Engineer: The target is a halocyanin domain-containing protein from Halobacteria: MDPKNVRRRTVLELATVAGISGLLAGCLGDGGYDEEVYEGETLVDDEPEYDGFLSDVDYPGTVDWTGENAGGSESDEDEDEDAAVTVLVGSGDNGMYFGPAAIRIDRGTTVRWEWTGDGGPHDVVDTDGAFESGQTPREGHTFDHTFDETGTYTYICRPHETQGMKGVVDVV
The starting nanobody is: QLQLVESGGGLVQAGGSMRLSCAASRNTGDGSVGWHRQAPGKQRELVAKIYREMIYYADSVKGRFTISRDNTKNTVYLQMNSLKVEDTAVYYCAAFDKSEKRRYWGQGTQVTVSS

In silico complex, binder last:
């Protein structure tokens, strides 16, 4: 199990395939993360390692939703205390991603997980037991959790953990 | 109140093995239990933990360390093999109490790996 090799697959995968089958590795059916989830977002400068928790997840980095980055520029619309950052459940080409996979938020932020309906039944389960959603495939289902204590929270989708459906909430 | 007491630390040569134990004063419930460590001048980091049927390891220890649990003794173990100088740290037992939404820590036990 090698935590540091995720980023170098493009050259080595092509070089290691003898002959014709180089086109098949890791492309069809697996899909990638949804790049649109990250468009316009600020990433944390020095990506945390999270003790290797996300080393098998292909994601571009931790989205910084602290301070002015949280909720965008529509401040009048965000005066409502229901203004929460939203993480998609069932993101990416095959519906096997949290979108974004890793976020940084201020203490006191409510995270809303919203089901896309893609990828089959999902749940959101903290690896320490601090929060747990129900399991459902239903598009538009939501689960909220308010993070009152700083720390790194790792979570999974239980049915899809082995497919890399994992996430992090980094609370500062 | 939950108390966690580590034991089994000490001095060991690189390449050696050591087993840590963490005795809990009561059943820790169904929250996570595990081990963290803090090397001099570094932040505390996860080493390994168990939550329900799930086991997690930091990448730096995968294949070398094994966490296990004996619920009849309220005890969590960390078997550390192929120890490296970089494993030198204070090792802390931790348990998360889901009803209190609170993590409990032990006092720590020093592990020193000599070259």
């Amino acid at each position: 199990m090698d935590p540091k090799n995720v980023r170098r697959r493009t050259v080595l995968e092509l070089a290691t395939v003898a002959g014709i089958s180089g086109l098949l590795a890791g492309c069809l059916g697996d899909g990638g993360y949804d790049e649109e989830v990250y468009e316009g977002e600020t990433l944390v400068d020095d990506e945390p390692e999270y003790d290797g928790f996300l080393s098998d997840v292909d994601y571009p980095g931790t989205v910084d939703w602290t301070g002015e980055n949280a909720g965008g520029s529509e401040s009048d619309e965000d005066e409502d205390e229901d203004a929460a950052v939203t993480v998609l459940v069932g993101s990416g080409d095959n519906g096997m991603y949290f979108g974004p996979a890793a976020i940084r938020i201020d203490r006191g932020t409510t995270v809303r997980w919203e089901w896309t309906g893609d990828g089959g039944p999902h749940d959101v389960v903290d690896t320490d037991g601090a929060f747990e959603s129900g399991q459902t495939p239903r598009e538009g289902h939501t689960f909220d959790h308010t993070f009152d204590e700083t720390g790194t929270y790792t979570y999974i989708c239980r049915p899809h953990e082995t497919q890399g459906m994992k996430g992090v909430v980094d609370v500062v | 109140q939950l108390q966690l007491v580590e034991s089994g630390g000490g001095l060991v040569q690189a390449g050696g093995s050591m087993r840590l134990s963490c005795a809990a004063s009561r059943n820790t419930g169904d929250g996570s239990v595990g081990w963290h460590r803090q090397a001099p001048g570094k932040q505390r980091e996860l080493v390994a933990k168990i939550y329900r049927e799930m086991i997690y390891y930091a990448d730096s220890v995968k294949g070398r360390f094994t966490i296990s649990r004996d619920n009849t003794k309220n005890t969590v173990y960390l078997q550390m093999n192929s120890l490296k100088v970089e494993d030198t740290a204070v090792y802390y037992c931790a348990a998360f109490d889901k009803s209190e939404k609170r993590r409990y820590w032990g006092q720590g036990t020093q592990v020193t790996v000599s070259s």

Analyst: However plausible they look, all the structures and binding effects here are computed, not measured.

Engineer: Numbering sequentially along each chain, would the binder's Y51I variant be a stronger or a weaker candidate?

Analyst: Far weaker, the prediction says. In the parent, our best design so far, Tyr51 of CDR2 lies against the target's Thr127, Asp128 and Gly129. Branched isoleucine probably cannot cover that loop as a flat ring does.

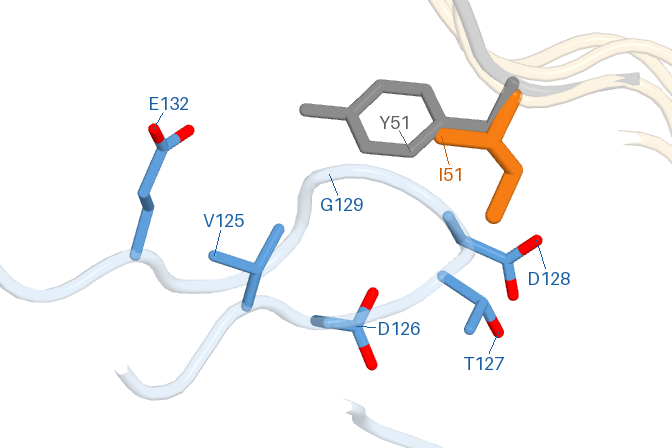
Y51I overlaid on the parent's pose near target Thr127, Asp128 and Gly129, with the old side chain gray, the new one orange and target residues blue. In every panel, a dashed line is a polar contact in that particular model; only those that persist from model to model count as bonds in the text.

Engineer: True or false: relative to the parent, S32T/R103G would favor binding.

Analyst: False; it is predicted to disfavor binding. Ser32 in CDR1 nestles against target Asp128 and hydrogen-bonds to it, including backbone to backbone, while Arg103 in CDR3 forms a salt bridge with the same aspartate. Threonine's extra methyl may crowd the fit, and glycine gives up the charge, but their effects cannot be separated.

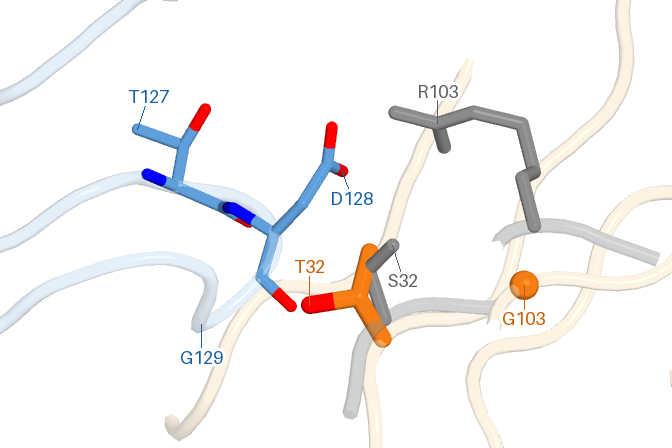
S32T/R103G on the parent's pose, with target Thr127, Asp128 and Gly129.

Engineer: Is K98F a neutral change for binding?

Analyst: No, it is predicted to be very detrimental. Lys98 in CDR3 rests against target Gly129. A rigid, nonpolar ring may suit this acidic region less than a flexible, positive chain, though that contact alone hardly explains so large a loss.

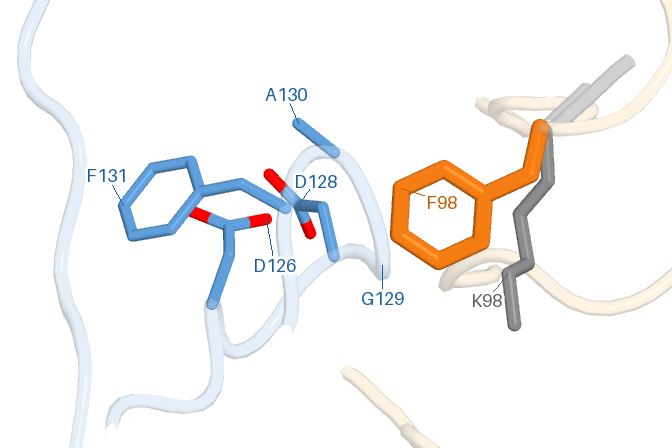
K98F on the parent's pose, with target Asp128, Gly129 and Ala130.

Engineer: How would you categorize Y57F: affinity-enhancing, affinity-reducing or affinity-neutral?

Analyst: Roughly neutral, as modelled. Tyr57 in CDR2 only grazes target Asp51, and phenylalanine makes no lasting contact, so the hydroxyl seems to matter little. The starting design remains the parent.

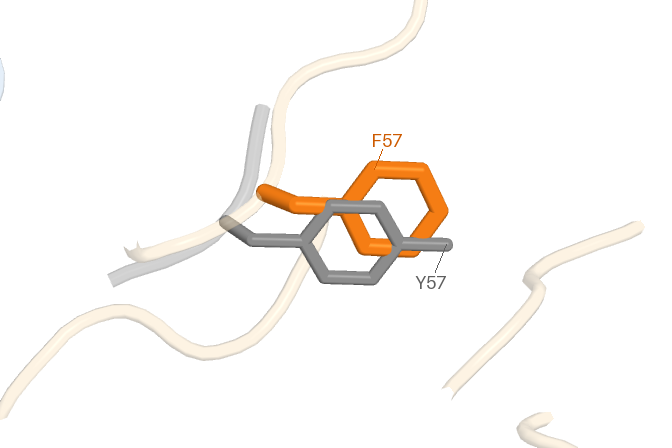
Y57F, with no target residue near enough to be drawn.

Engineer: Is the binder improved by G31F/Y56H?

Analyst: It appears not; predicted binding worsens sharply. Gly31 in CDR1 just brushes target Asp128, while Tyr56 in CDR2 leans on target Phe53 and Thr127 and hydrogen-bonds to Glu161. Histidine may be too short to do both jobs, or a bulky ring in place of glycine may distort CDR1. Either could account for the loss.

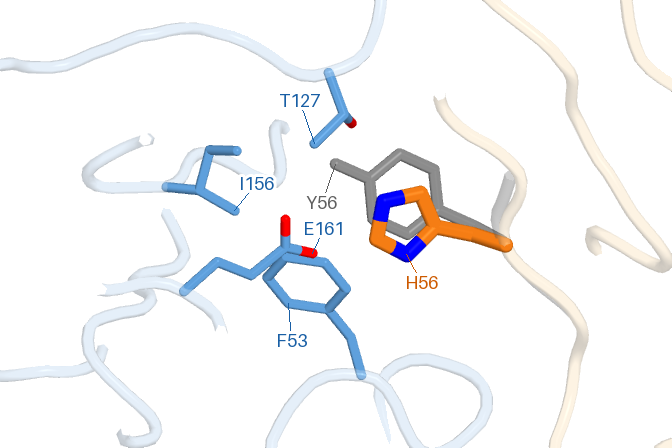
Y56H on the parent's pose, with target Phe53, Thr127, Ile156 and Glu161.

Engineer: If S32H went into the binder, would the complex be more or less stable?

Analyst: Much less stable, by prediction. The binder's small Ser32 sits close enough to target Asp128 for their backbones to hydrogen-bond. The variant has no reliable placement on the target, but a histidine ring plausibly blocks that close approach.

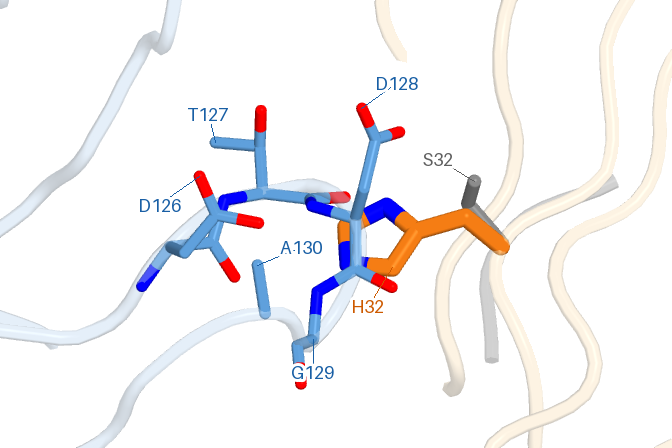
S32H on the parent's pose, with the target stretch from Asp126 to Ala130.

Engineer: Would S32N/R103F make a stronger or a weaker candidate?

Analyst: A far weaker one, in the model. Both binder positions engage target Asp128 in the parent. Asparagine can hydrogen-bond but needs more room than serine, and phenylalanine offers a carboxylate neither positive charge nor a hydrogen-bond donor. The loss could come from either or both.

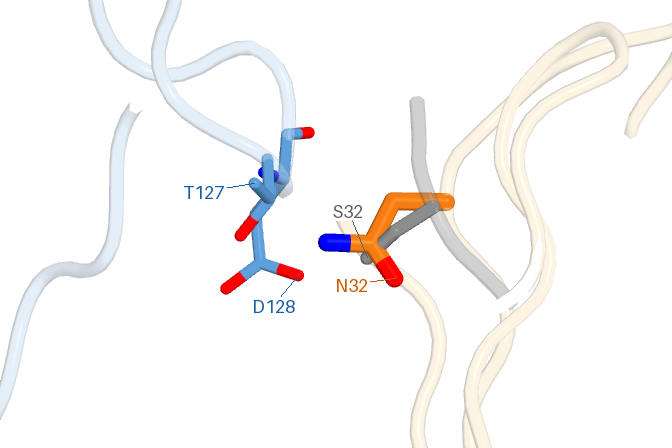
S32N on the parent's pose, with target Thr127 and Asp128.

Engineer: True or false: R103H alone would favor binding.

Analyst: True, according to the prediction. The binder's Arg103 forms a salt bridge with target Asp128, and His103 makes a hydrogen bond there instead. The binder's Lys49 already pairs with that aspartate, so a compact polar partner may suit it better than another long, charged one. R103H is carried forward into the new parent.

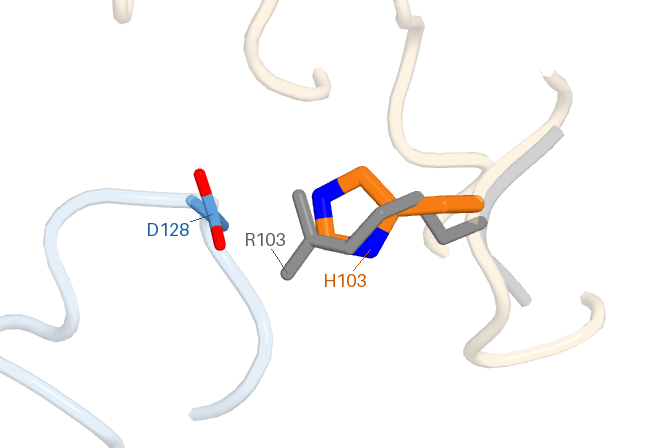
R103H beside target Asp128.

Engineer: On that parent, is R52Y neutral for binding?

Analyst: Yes, it is computed to be about neutral. Arg52 in CDR2 forms a salt bridge with target Glu132 but also sits near the target's positive Arg158. Tyrosine engages neither consistently, so losing an attraction and a repulsion together may even out. The parent keeps Arg52.

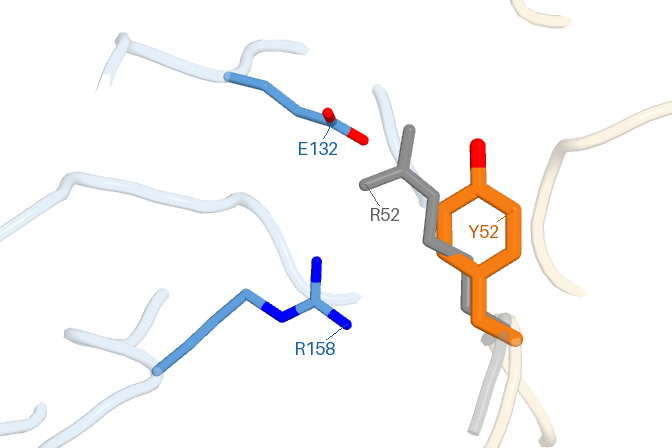
R52Y with target Glu132 and Arg158.

Engineer: Would you class K49Y/H103R as enhancing, reducing or preserving affinity?

Analyst: As greatly reducing predicted affinity. Lys49 in CDR2 lies along target Thr127 and Asp128, hydrogen-bonding to the former and forming a salt bridge with the latter, which neutral tyrosine cannot do. H103R also undoes the favorable histidine, so both mutations may contribute.

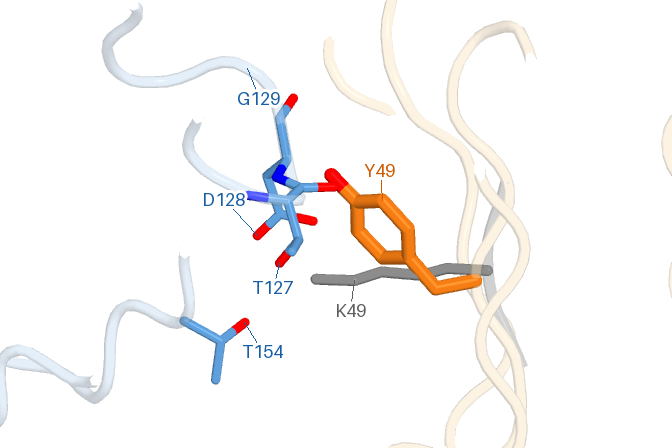
K49Y on the parent's pose, with target Thr127, Asp128, Gly129 and Thr154.

Engineer: Does S32R improve the binder?

Analyst: Apparently not; modelled binding becomes far worse. Arginine could in principle pair with target Asp128, but the binder's Ser32 already hydrogen-bonds to it at close range. As with histidine here, the likely problem is size, which a complementary charge does not seem to offset.

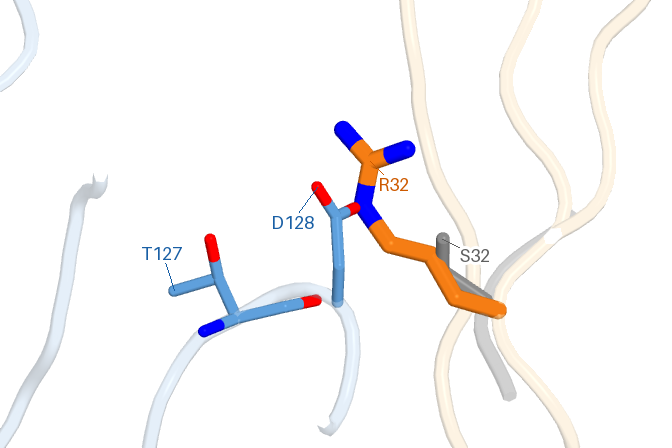
S32R on the parent's pose, with target Thr127 and Asp128.

Engineer: With K49L/Y51S, would the complex be more or less stable?

Analyst: It is expected to be far less stable. In this parent, Tyr51 covers target Thr127 through Gly129 and also hydrogen-bonds to Glu132. Serine probably leaves much of that surface bare, while leucine cannot reproduce the polar bonds from binder Lys49 to target Thr127 and Asp128. How the loss divides between them is unknown.

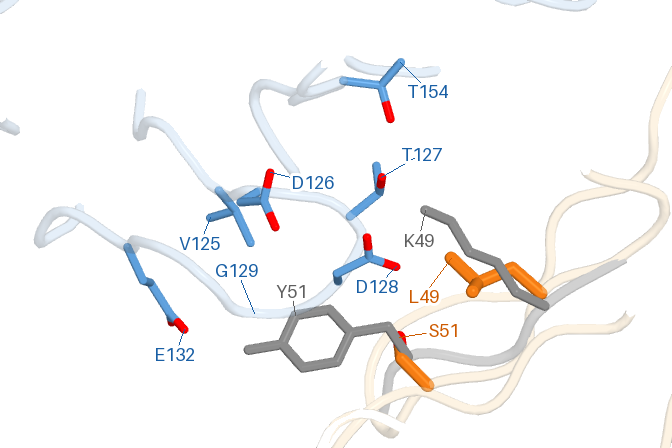
K49L/Y51S on the parent's pose, with target Thr127, Asp128, Gly129 and Glu132.

Engineer: Is the K49Y/K98Y variant a stronger or a weaker candidate?

Analyst: Much weaker, the model suggests. The binder gives up Lys49, which bonds to target Thr127 and Asp128, and Lys98, which touches Gly129. Trading two positive charges for bulky rings beside an acidic loop may harm both attraction and fit, though neither mutation is isolated.

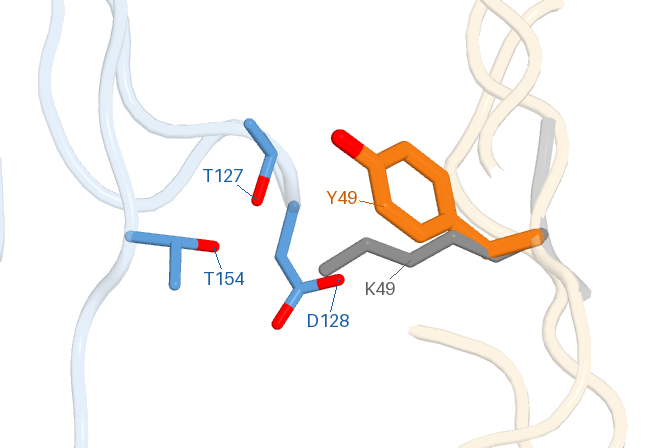
K49Y on the parent's pose, with target Thr127, Asp128 and Thr154.

Engineer: True or false: Y51R would favor binding over the parent.

Analyst: False; it is predicted to disfavor binding heavily. Arginine brings positive charge toward target Asp128 and Glu132, but removes the binder ring that spreads over Thr127 through Gly129. Together with Y51I, this suggests that the position depends on aromatic shape more than on charge or hydrophobicity alone.

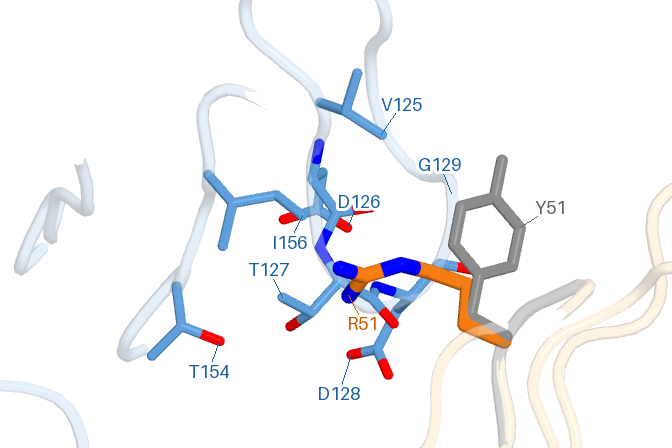
Y51R on the parent's pose, with target Val125 through Gly129, Thr154 and Ile156.

Engineer: Is Y51F/R52E a neutral change for binding?

Analyst: No, it is predicted to be beneficial. The binder's Phe51 loses tyrosine's hydrogen bond to target Glu132, but still covers Thr127 through Gly129 and now reaches Val125. Binder Glu52 reverses the earlier charge pattern, forming a salt bridge with target Arg158 while sitting near the like-charged Glu132. Binder Lys49 no longer presses against target Asp128, though their salt bridge remains. The gain may come from the wider ring contact, the new charge pair or both, and both mutations are kept.

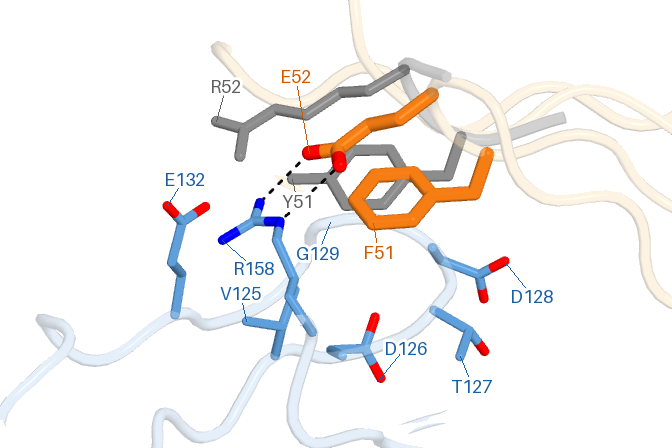
Y51F/R52E with target Val125 through Gly129, Glu132 and Arg158.

Engineer: Which design comes out best overall?

Analyst: Y51F/R52E/R103H, which has a confidently modelled interface and is predicted to bind far better than the start: QLQLVESGGGLVQAGGSMRLSCAASRNTGDGSVGWHRQAPGKQRELVAKIFEEMIYYADSVKGRFTISRDNTKNTVYLQMNSLKVEDTAVYYCAAFDKSEKRHYWGQGTQVTVSS

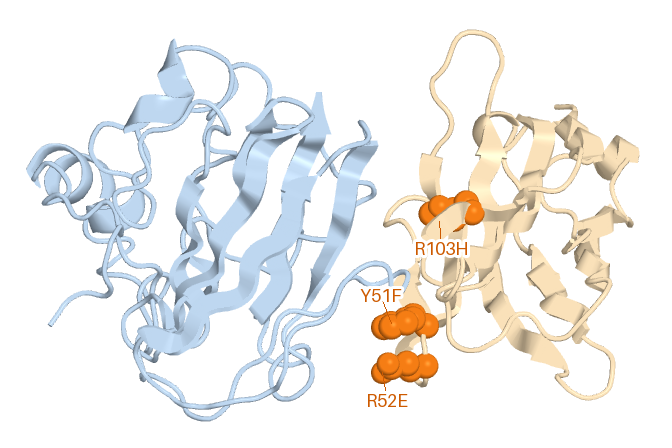
The whole final complex, with the target pale blue, the binder pale orange and the side chains changed by Y51F/R52E/R103H as orange spheres.

Engineer: So what does this target want from a binder?

Analyst: The predictions favor a close grip on the target loop from Thr127 to Ala130, centered on Asp128. The binder surrounds that aspartate with a small hydrogen-bonding Ser32, a positive Lys49 and a polar His103, which fares better than arginine. An aromatic ring at binder position 51 covers the loop, joined by Phe96 and Lys98, while Tyr56 spans target Phe53 and Thr127.

Elsewhere, the binder's Met54 meets target Ile156, and its framework residues Leu46 and Asp59 make backbone hydrogen bonds with target Asp51, though no variant tests these or Phe96. There is some freedom at binder position 57, which accepts phenylalanine, and at 52, which accepts tyrosine and, alongside Phe51, does well with glutamate.

The predictions disfavor enlarging the binder's Ser32, removing the ring at 51 or putting phenylalanine at 98. Variants that replace Lys49, or Gly31 and Tyr56, also fare badly, although that evidence comes only from paired mutations. Above all, they argue against adding arginine at 32 or 51 simply because the target is acidic: at those positions, fit appears to matter more than charge.